The surface this binder covers, on a DUF6795 domain-containing protein from Pseudoalteromonas ruthenica, is mostly beta strand. Small and nonpolar side chains lie beside exposed tyrosines, with several charged residues around the edges.

Target sequence: MFGIFKKHTVQLSPEVYGQVQHNGDALAHMTIHRDISYGDVYSDSVTTDEQGRFHFEEKNIESSKPGNMFDNEGIAQAIYVIVDDKKYTLWGTLIGQVEGNDIVAAKLKDLHCDIGREEKIYDFEFKDVPGRYQTIYGVCNLD

Starting binder, a 78-residue minibinder: QLSFLYYMLERLEKHVDNMDDKDKKEFEEILKEAYELYDEMEEYEDDEESEKFRELFKAFFQTFQKLEALVRKNRKKQ

Co-folded model of the target and the binder:
Amino acid sequence: MFGIFKKHTVQLSPEVYGQVQHNGDALAHMTIHRDISYGDVYSDSVTTDEQGRFHFEEKNIESSKPGNMFDNEGIAQAIYVIVDDKKYTLWGTLIGQVEGNDIVAAKLKDLHCDIGREEKIYDFEFKDVPGRYQTIYGVCNLD
Amino acid sequence: QLSFLYYMLERLEKHVDNMDDKDKKEFEEILKEAYELYDEMEEYEDDEESEKFRELFKAFFQTFQKLEALVRKNRKKQ
């Protein structure tokens, strides 16, 4: 009985390092927002530097429920910027499991985004769960 | 919150013309369901932590997964 009520850490988002441009020009001193939905909504924001670089620390929560309490619901993650009242999604995903995707986490350590580029969809298979994919949306180059 | 779900639906919808007739019909039916769930979630926008919103989001997510799978299937045919 006690093991079922023990708290454990659930990672809602890995650490993120990125750089954002607009048609090749640094998008400096802009607020970048990160919204995560997992039962509750978790939001934070950071400001880009002179080269358009931004950094989000990893986001973890303490949970007494199993890490799969949102089986079939998943975790929604969005990183975006608002420029001239228009919202640009840099990174968007809706994932069906709390276990991370190592390929995606590696991509998040070095994001290169341009709000002037054409938006694309990328699929990354989970290494330990063949046939299951995480799909990424936005204006970051993940090639 | 809801705007990024809508954004993702719009991105998936752009792939419908690449599908064969059977998959296109299936996609359009599921997409209609996804938009109906989105509209319903908007009615609870001010209470995204509610039990009702969570039920709608769960249904949306399951529907969304089906759309993603159809797009992925048809992109691999390219």
């Amino acid at each position: 009985m006690f093991g079922i009520f023990k708290k454990h850490t659930v990672q809602l988002s890995p650490e993120v390092y990125g750089q954002v441009q607009h048609n090749g020009d640094a998008l400096a001193h802009m607020t970048i927002h990160r919204d995560i939905s997992y039962g509750d909504v978790y939001s934070d924001s950071v400001t880009t530097d002179e080269q358009g670089r931004f950094h989000f620390e990893e986001k973890n929560i303490e949970s007494s429920k199993p890490g799969n309490m949102f089986d079939n619901e998943g975790i929604a993650q969005a990183i975006y910027v608002i420029v001239d009242d228009k919202k640009y999604t840099l990174w968007g995903t809706l994932i069906g499991q709390v276990e991370g995707n190592d390929i995606v986490a590696a991509k998040l350590k070095d994001l290169h985004c341009d709000i002037g580029r054409e938006e694309k969809i990328y699929d990354f298979e989970f290494k330990d769960v063949p046939g299951r994919y995480q799909t990424i949306y936005g204006v970051c180059n993940l090639d | 919150q809801l705007s990024f779900l809508y954004y993702m639906l719009e991105r998936l919808e752009k792939h419908v013309d690449n599908m064969d007739d059977k998959d296109k019909k299936e996609f359009e039916e599921i997409l209609k369901e996804a938009y109906e769930l989105y509209d319903e979630m908007e009615e609870y926008e001010d209470d995204e932590e509610s039990e009702k919103f969570r039920e709608l989001f769960k249904a949306f997510f399951q529907t969304f997964q089906k759309l993603e799978a159809l797009v992925r299937k048809n992109r691999k045919k390219q």

All structures here are computed, as is every judgment that binding rises, falls or holds steady. Each design changes residues of the binder, and the partners they touch belong to the target. It is built from and compared with the reference, the best design so far, which is initially the starting binder.

Is M8I/E68S/R75N predicted to make the binder attach better? Met8 rests on target Thr93 and Tyr137, Glu68 hydrogen-bonds to Tyr137, and Arg75 holds Ile121 and forms a salt bridge with Asp123. No, it is predicted to attach far less well. No reliable pose emerges, but the shorter replacements may fail to reach these partners.

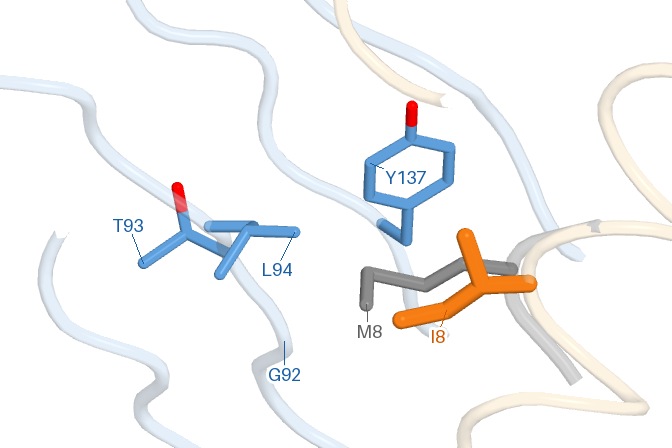
M8I laid onto the earlier pose near target Thr93 and Tyr137, with the old side chain gray, the new one orange and target residues blue. Only one of the repeated predictions is pictured each time, with dashes for its possible hydrogen bonds; the description keeps to bonds found in a majority of the models.

What is the verdict on E49N/F57Y/F64H? Glu49 sits near the like charge of target Asp40, while Phe57 and Phe64 lie against Leu94, the latter also against Tyr137. Beneficial, by prediction, and this becomes the reference. Asn49 removes the like charge, Tyr57 hydrogen-bonds to the backbone of target Gly74, and His64 keeps Leu94 while hydrogen-bonding to Tyr137. Any of these could contribute.

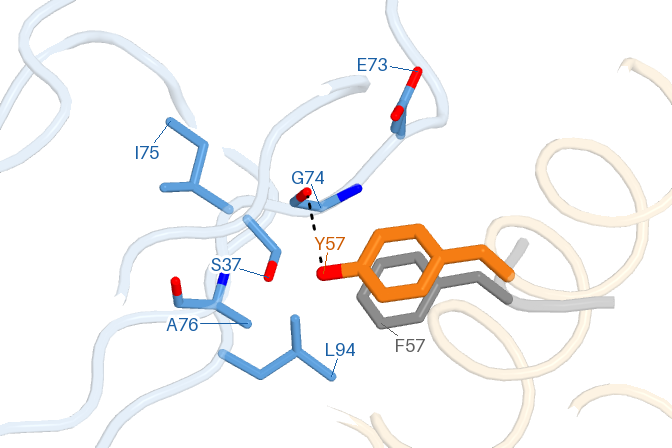
F57Y near target Glu73, Gly74 and Leu94.

Is modelled binding diminished in Y7F/R54Q/F60H? Tyr7 touches target Thr89 and hydrogen-bonds to Glu119, Arg54 pairs with Asp40 and Glu73, and Phe60 covers Leu94. Yes, predicted binding is greatly diminished. Phe7 keeps Thr89 but has no hydroxyl for Glu119, Gln54 cannot form salt bridges, and His60 leaves Leu94, so the losses probably add up.

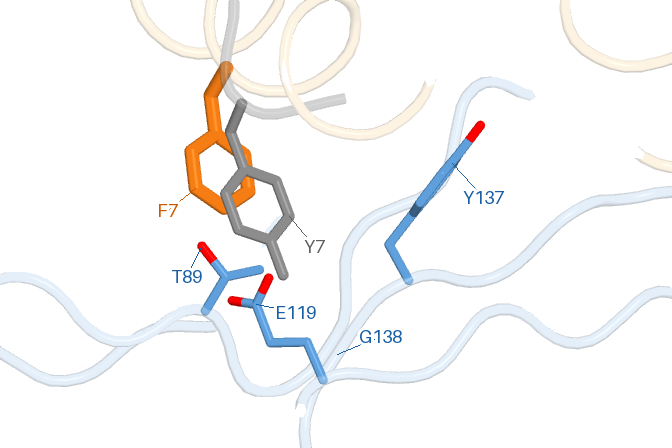
Y7F near target Thr89 and Glu119.

What does Y7M/L12F/R72F do to binding? Tyr7 bonds to target Glu119, Leu12 leans on Tyr137, and Arg72 lies against Tyr133 and pairs with Asp123. It severely impairs modelled binding. The pose is uncertain, though leaving two target acids without these polar partners is a plausible cause.

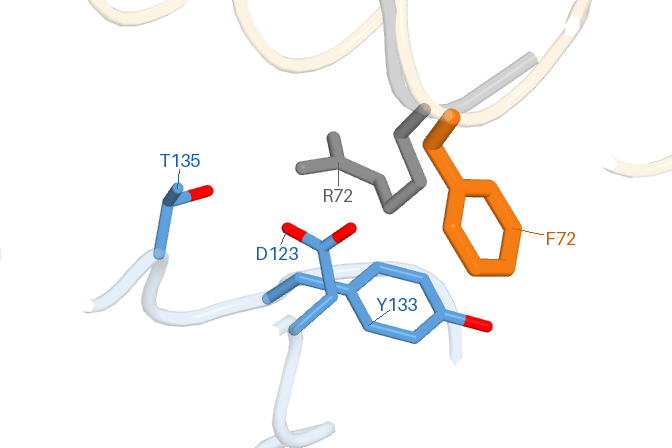
R72F laid onto the earlier pose near target Asp123 and Tyr133.

True or false: F4R/Y7S/K76I is predicted to bind less tightly than the reference? Phe4 covers a patch including target Ala76, Ala78 and Gly92, Tyr7 reaches Glu119, and Lys76 hydrogen-bonds to Tyr133. True, it is predicted to bind far less tightly, with no dependable pose. Arginine's charge probably suits the largely nonpolar patch poorly, and serine is much shorter than tyrosine.

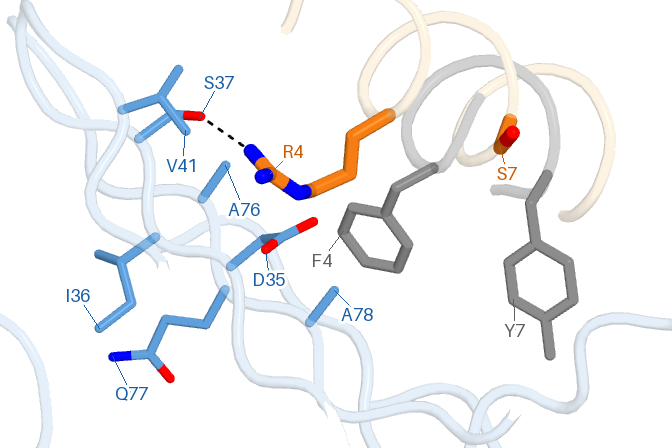
F4R and Y7S with target Ala76, Gln77 and Ala78.

Would L12E/E68A/K76Y be preferred over the reference? Leu12 and Glu68 both meet target Tyr137, and Lys76 bonds to Tyr133. No, the reference is expected to bind much better. Glu12 gains a hydrogen bond to Tyr137, but Ala68 loses one and Tyr76 finds no stable partner. The new bond may not repay burying a charge.

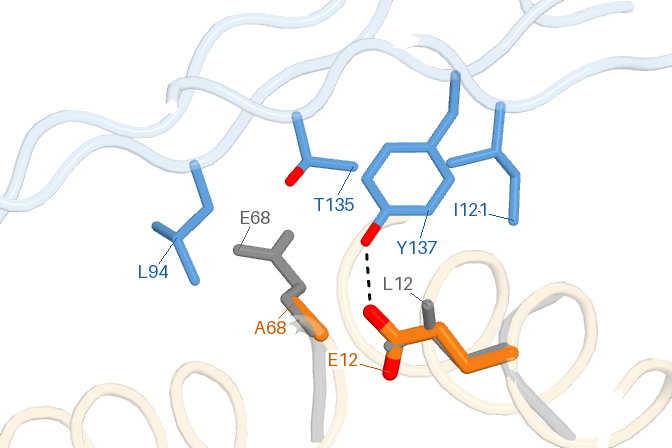
L12E and E68A near target Thr135 and Tyr137.

Is the binder expected to attach better after L12F/R54V/R75W? Leu12 touches target Tyr137, Arg54 pairs with Asp40 and Glu73, and Arg75 with Asp123. No, computed attachment is far weaker. No pose is trustworthy, but removing salt bridges at both ends of the interface is a likely cost.

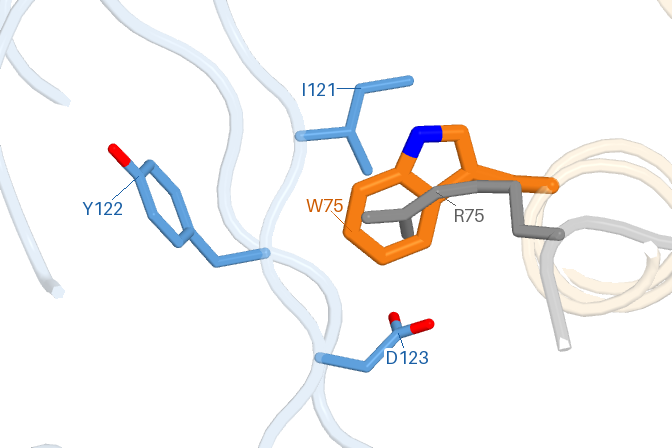
R75W with target Ile121 and Asp123.

How is Y7R/M8D/F61V judged? Tyr7 meets target Thr89 and Glu119, Met8 rests on Leu94 and Tyr137, and Phe61 spans Gly74, Leu94, Ile95 and Gly96. Strongly detrimental in the prediction, which settles on no clear pose. A charged aspartate in methionine's nonpolar spot is one suspect among the three.

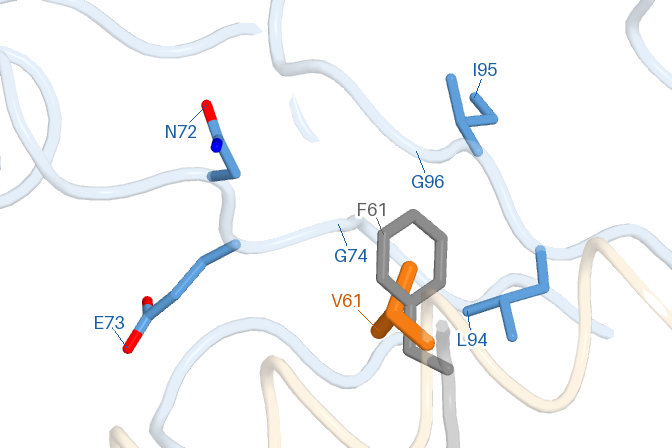
F61V with target Gly74, Leu94, Ile95 and Gly96.

Does K58S/R72L/R75W diminish predicted binding? Lys58 touches target Glu73, while Arg72 and Arg75 share Asp123. Yes, modelled binding drops sharply. The pose is unresolved, but neither leucine nor tryptophan can balance the charge of Asp123, which may explain the drop.

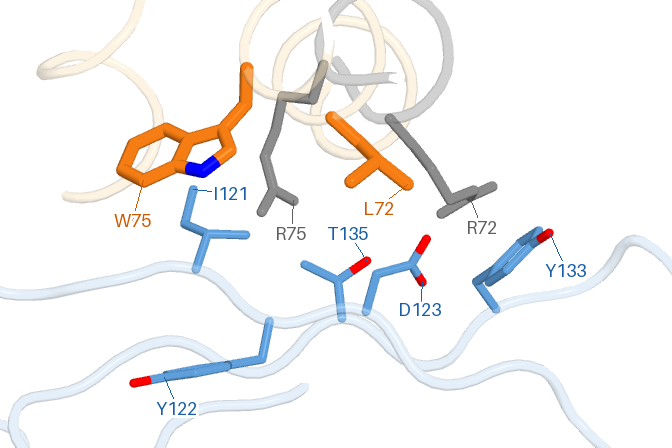
R72L and R75W with target Ile121, Asp123 and Tyr133.

How does M8D/R11Y/R54K affect binding? Met8 lies on target Leu94 and Tyr137, Arg11 pairs with Glu119, and Arg54 with Asp40 and Glu73. It is predicted to impair binding badly. Asp8 hydrogen-bonds to Tyr137 and Tyr11 to the Lys120 backbone, but Lys54 disengages despite keeping its charge. The binder's Tyr7 also loses its partners, and these losses apparently outweigh the new bonds.

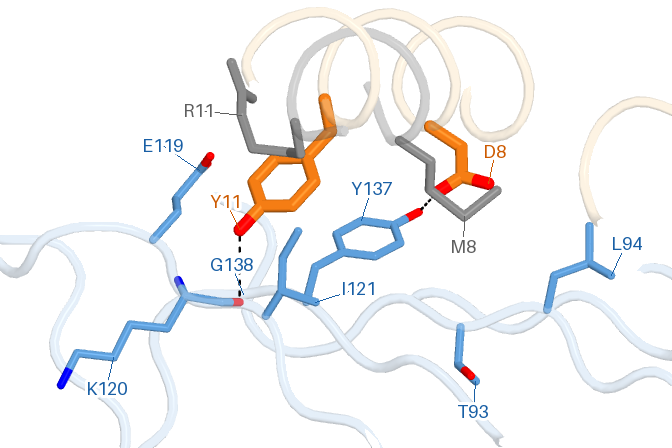
R11Y and M8D near target Leu94, Glu119, Lys120 and Tyr137.

True or false: F4L/R54Y/Y57F loosens modelled binding? Phe4 fills the patch around target Ala78, Arg54 bridges Asp40 and Glu73, and Tyr57 bonds to the Gly74 backbone. True, computed binding is far looser. Leu4 reaches only Ala76, Tyr54 moves to Asp71, and Phe57 merely grazes the target. Reduced packing and fewer polar links probably both matter.

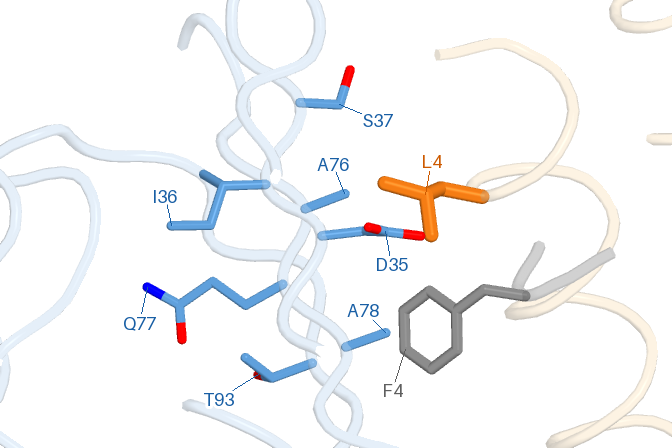
F4L near target Ala76, Ala78 and Thr93.

Is Q1L/Y7V/R11V preferable to the reference? Gln1 hydrogen-bonds to target Ser37, and Tyr7 and Arg11 both hold Glu119. No, the reference is predicted to bind better. Leu1 still touches Ser37, Val11 nestles against Glu119, Ile121 and Tyr137, and Val7 hardly makes contact. Packing seems an incomplete substitute for the lost polar bonds.

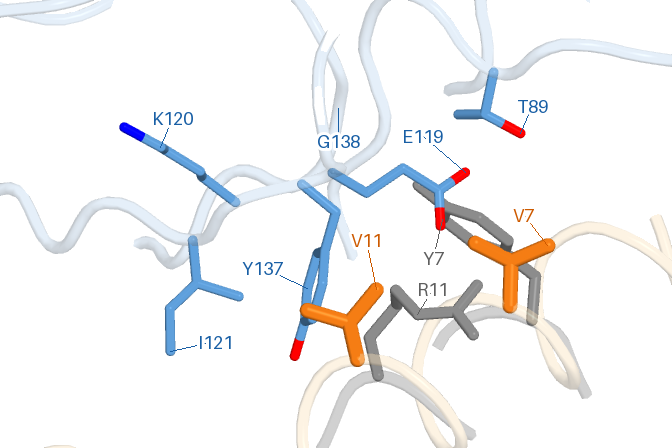
R11V and Y7V near target Thr89, Glu119 and Tyr137.

Does Y7R/F61V/K76L improve computed attachment? Tyr7 bonds to target Glu119, Phe61 spreads from Leu94 to Gly96, and Lys76 bonds to Tyr133. No, modelled attachment is much poorer. Val61 keeps only Leu94, Leu76 has no lasting contact, and Arg7 ends up near the positive Lys87, possibly trading a hydrogen bond for repulsion.

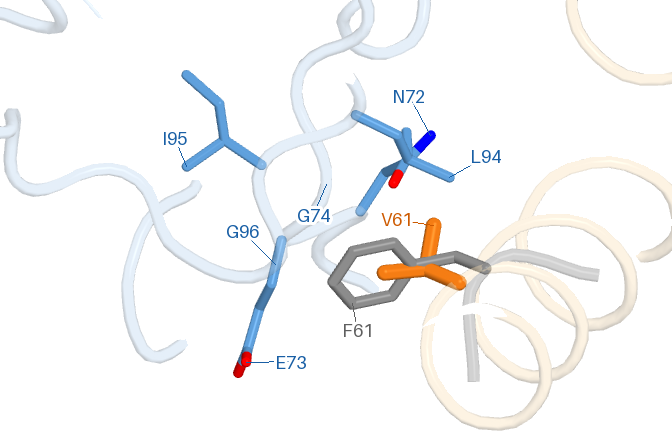
F61V near target Gly74, Leu94 and Gly96.

What is the verdict on S3D/F61V/K76A? Ser3 hydrogen-bonds to target Lys87, Phe61 covers Leu94 and its neighbors, and Lys76 bonds to Tyr133. The prediction is beneficial, making this the reference. Asp3 only brushes Lys87, Val61 retains just Leu94, and Ala76 makes no steady contact, so the contacts do not explain the gain. Since Val61 is tolerated here, the earlier designs carrying it may have suffered from their other changes.

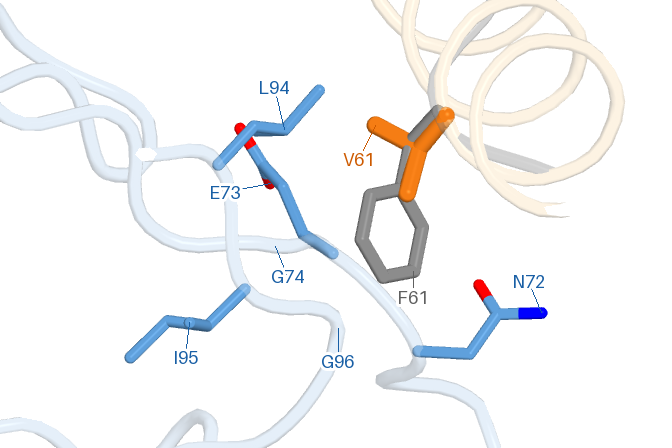
F61V beside target Gly74, Leu94 and Gly96.

Is computed binding reduced in F4S/R11N/E68Y? Phe4 sits on target Ala78, Gly92 and Thr93, Arg11 pairs with Glu119, and Glu68 bonds to Tyr137. Yes, predicted binding is heavily reduced, and no convincing pose forms. Serine probably leaves the phenylalanine's patch unfilled, while asparagine cannot make the salt bridge.

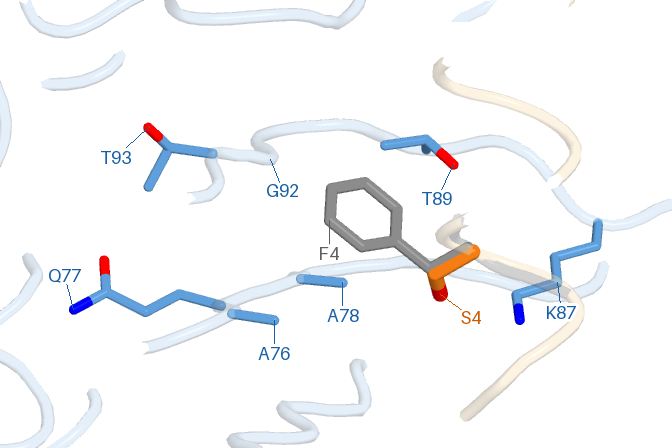
F4S laid onto the earlier pose near target Ala78, Gly92 and Thr93.

What effect does L2F/Y7R/R72T have? Leu2 has no steady partner, Tyr7 holds target Thr89 and Glu119, and Arg72 holds Asp123 and Tyr133. Computed binding is greatly impaired. The binder shifts, with Phe2 landing around Val41 and Ala78, Arg7 taking Glu119 from the binder's Arg11, and Thr72 moving to Gly131. The new contacts seem to come at the expense of better ones.

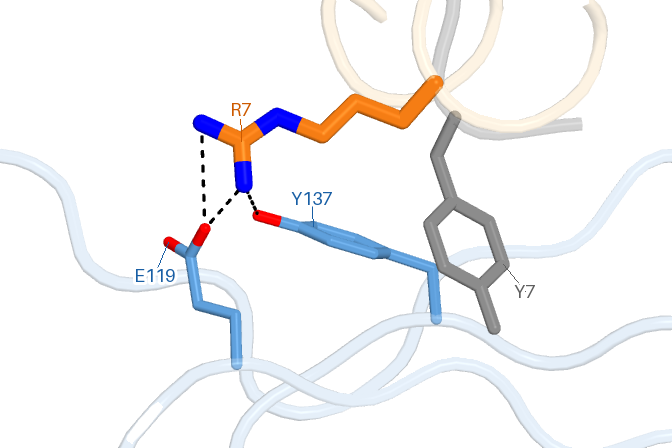
Y7R near target Glu119 and Tyr137, with the old binder laid onto the new pose.

True or false: R11H/V61A/R72Q is predicted to bind more weakly than the reference? Arg11 pairs with target Glu119, Val61 touches Leu94, and Arg72 pairs with Asp123. True, it is expected to bind far more weakly. In a shifted pose, His11 bonds to Asp123, Ala61 skims Gly74, Gln72 moves to Gly131 and Arg132, and the binder's Tyr7 loses Glu119. The arginines may have helped keep the helices aligned.

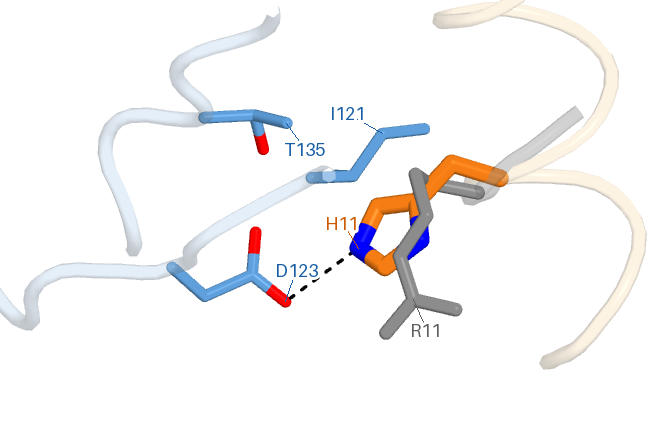
R11H near target Ile121, Asp123 and Thr135, with the old binder laid onto the new pose.

Would F4I/L12R/F60M be chosen over the reference? Phe4 covers target Ala78, Gly92 and Thr93, Leu12 touches Tyr137, and Phe60 touches Leu94. No, the prediction strongly favors the reference. Ile4 loses Thr93, Met60 leaves Leu94, and Arg12 hydrogen-bonds to Tyr137 while the binder's His64 stops doing so. Flat rings may fit this surface better than their replacements.

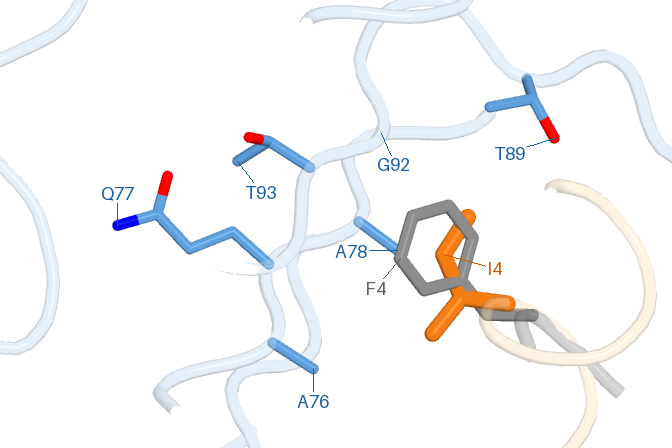
F4I near target Ala78, Gly92 and Thr93.

The best design overall combines E49N/F57Y/F64H with S3D/F61V/K76A. It is predicted to bind far better than the starting binder, with a confidently modelled interface.

Final binder: QLDFLYYMLERLEKHVDNMDDKDKKEFEEILKEAYELYDEMEEYEDDENSEKFRELYKAFVQTHQKLEALVRKNRAKQ

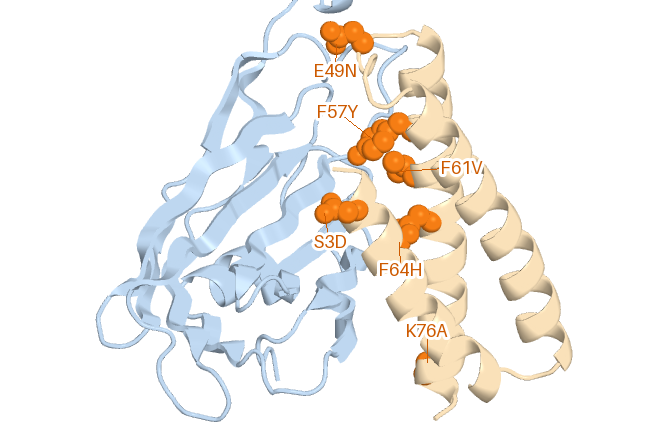
The final complex, with the target pale blue, the binder pale orange and side chains that differ from the start as orange spheres.

Because changes always came in groups, the preference at any one position is an inference. On the binder's first helix, the predictions favor Phe4 over target Ala78, Gly92 and Thr93, Tyr7 and Arg11 for Glu119, and nonpolar Met8 and Leu12 against Tyr137. On its third helix, they favor Phe60, Val61 and His64 around target Leu94, with His64 and Glu68 hydrogen-bonding to Tyr137. They also favor Arg54 and Tyr57 by Glu73, and Arg72 and Arg75 for Asp123. The binder's Ser3 and Lys76 hydrogen bonds appear dispensable, as does the large ring at position 61.

The predictions discourage putting charges at binder positions 4, 8 and 12, replacing Phe4, Tyr7 or Phe60, and removing the arginines that face the target's acids.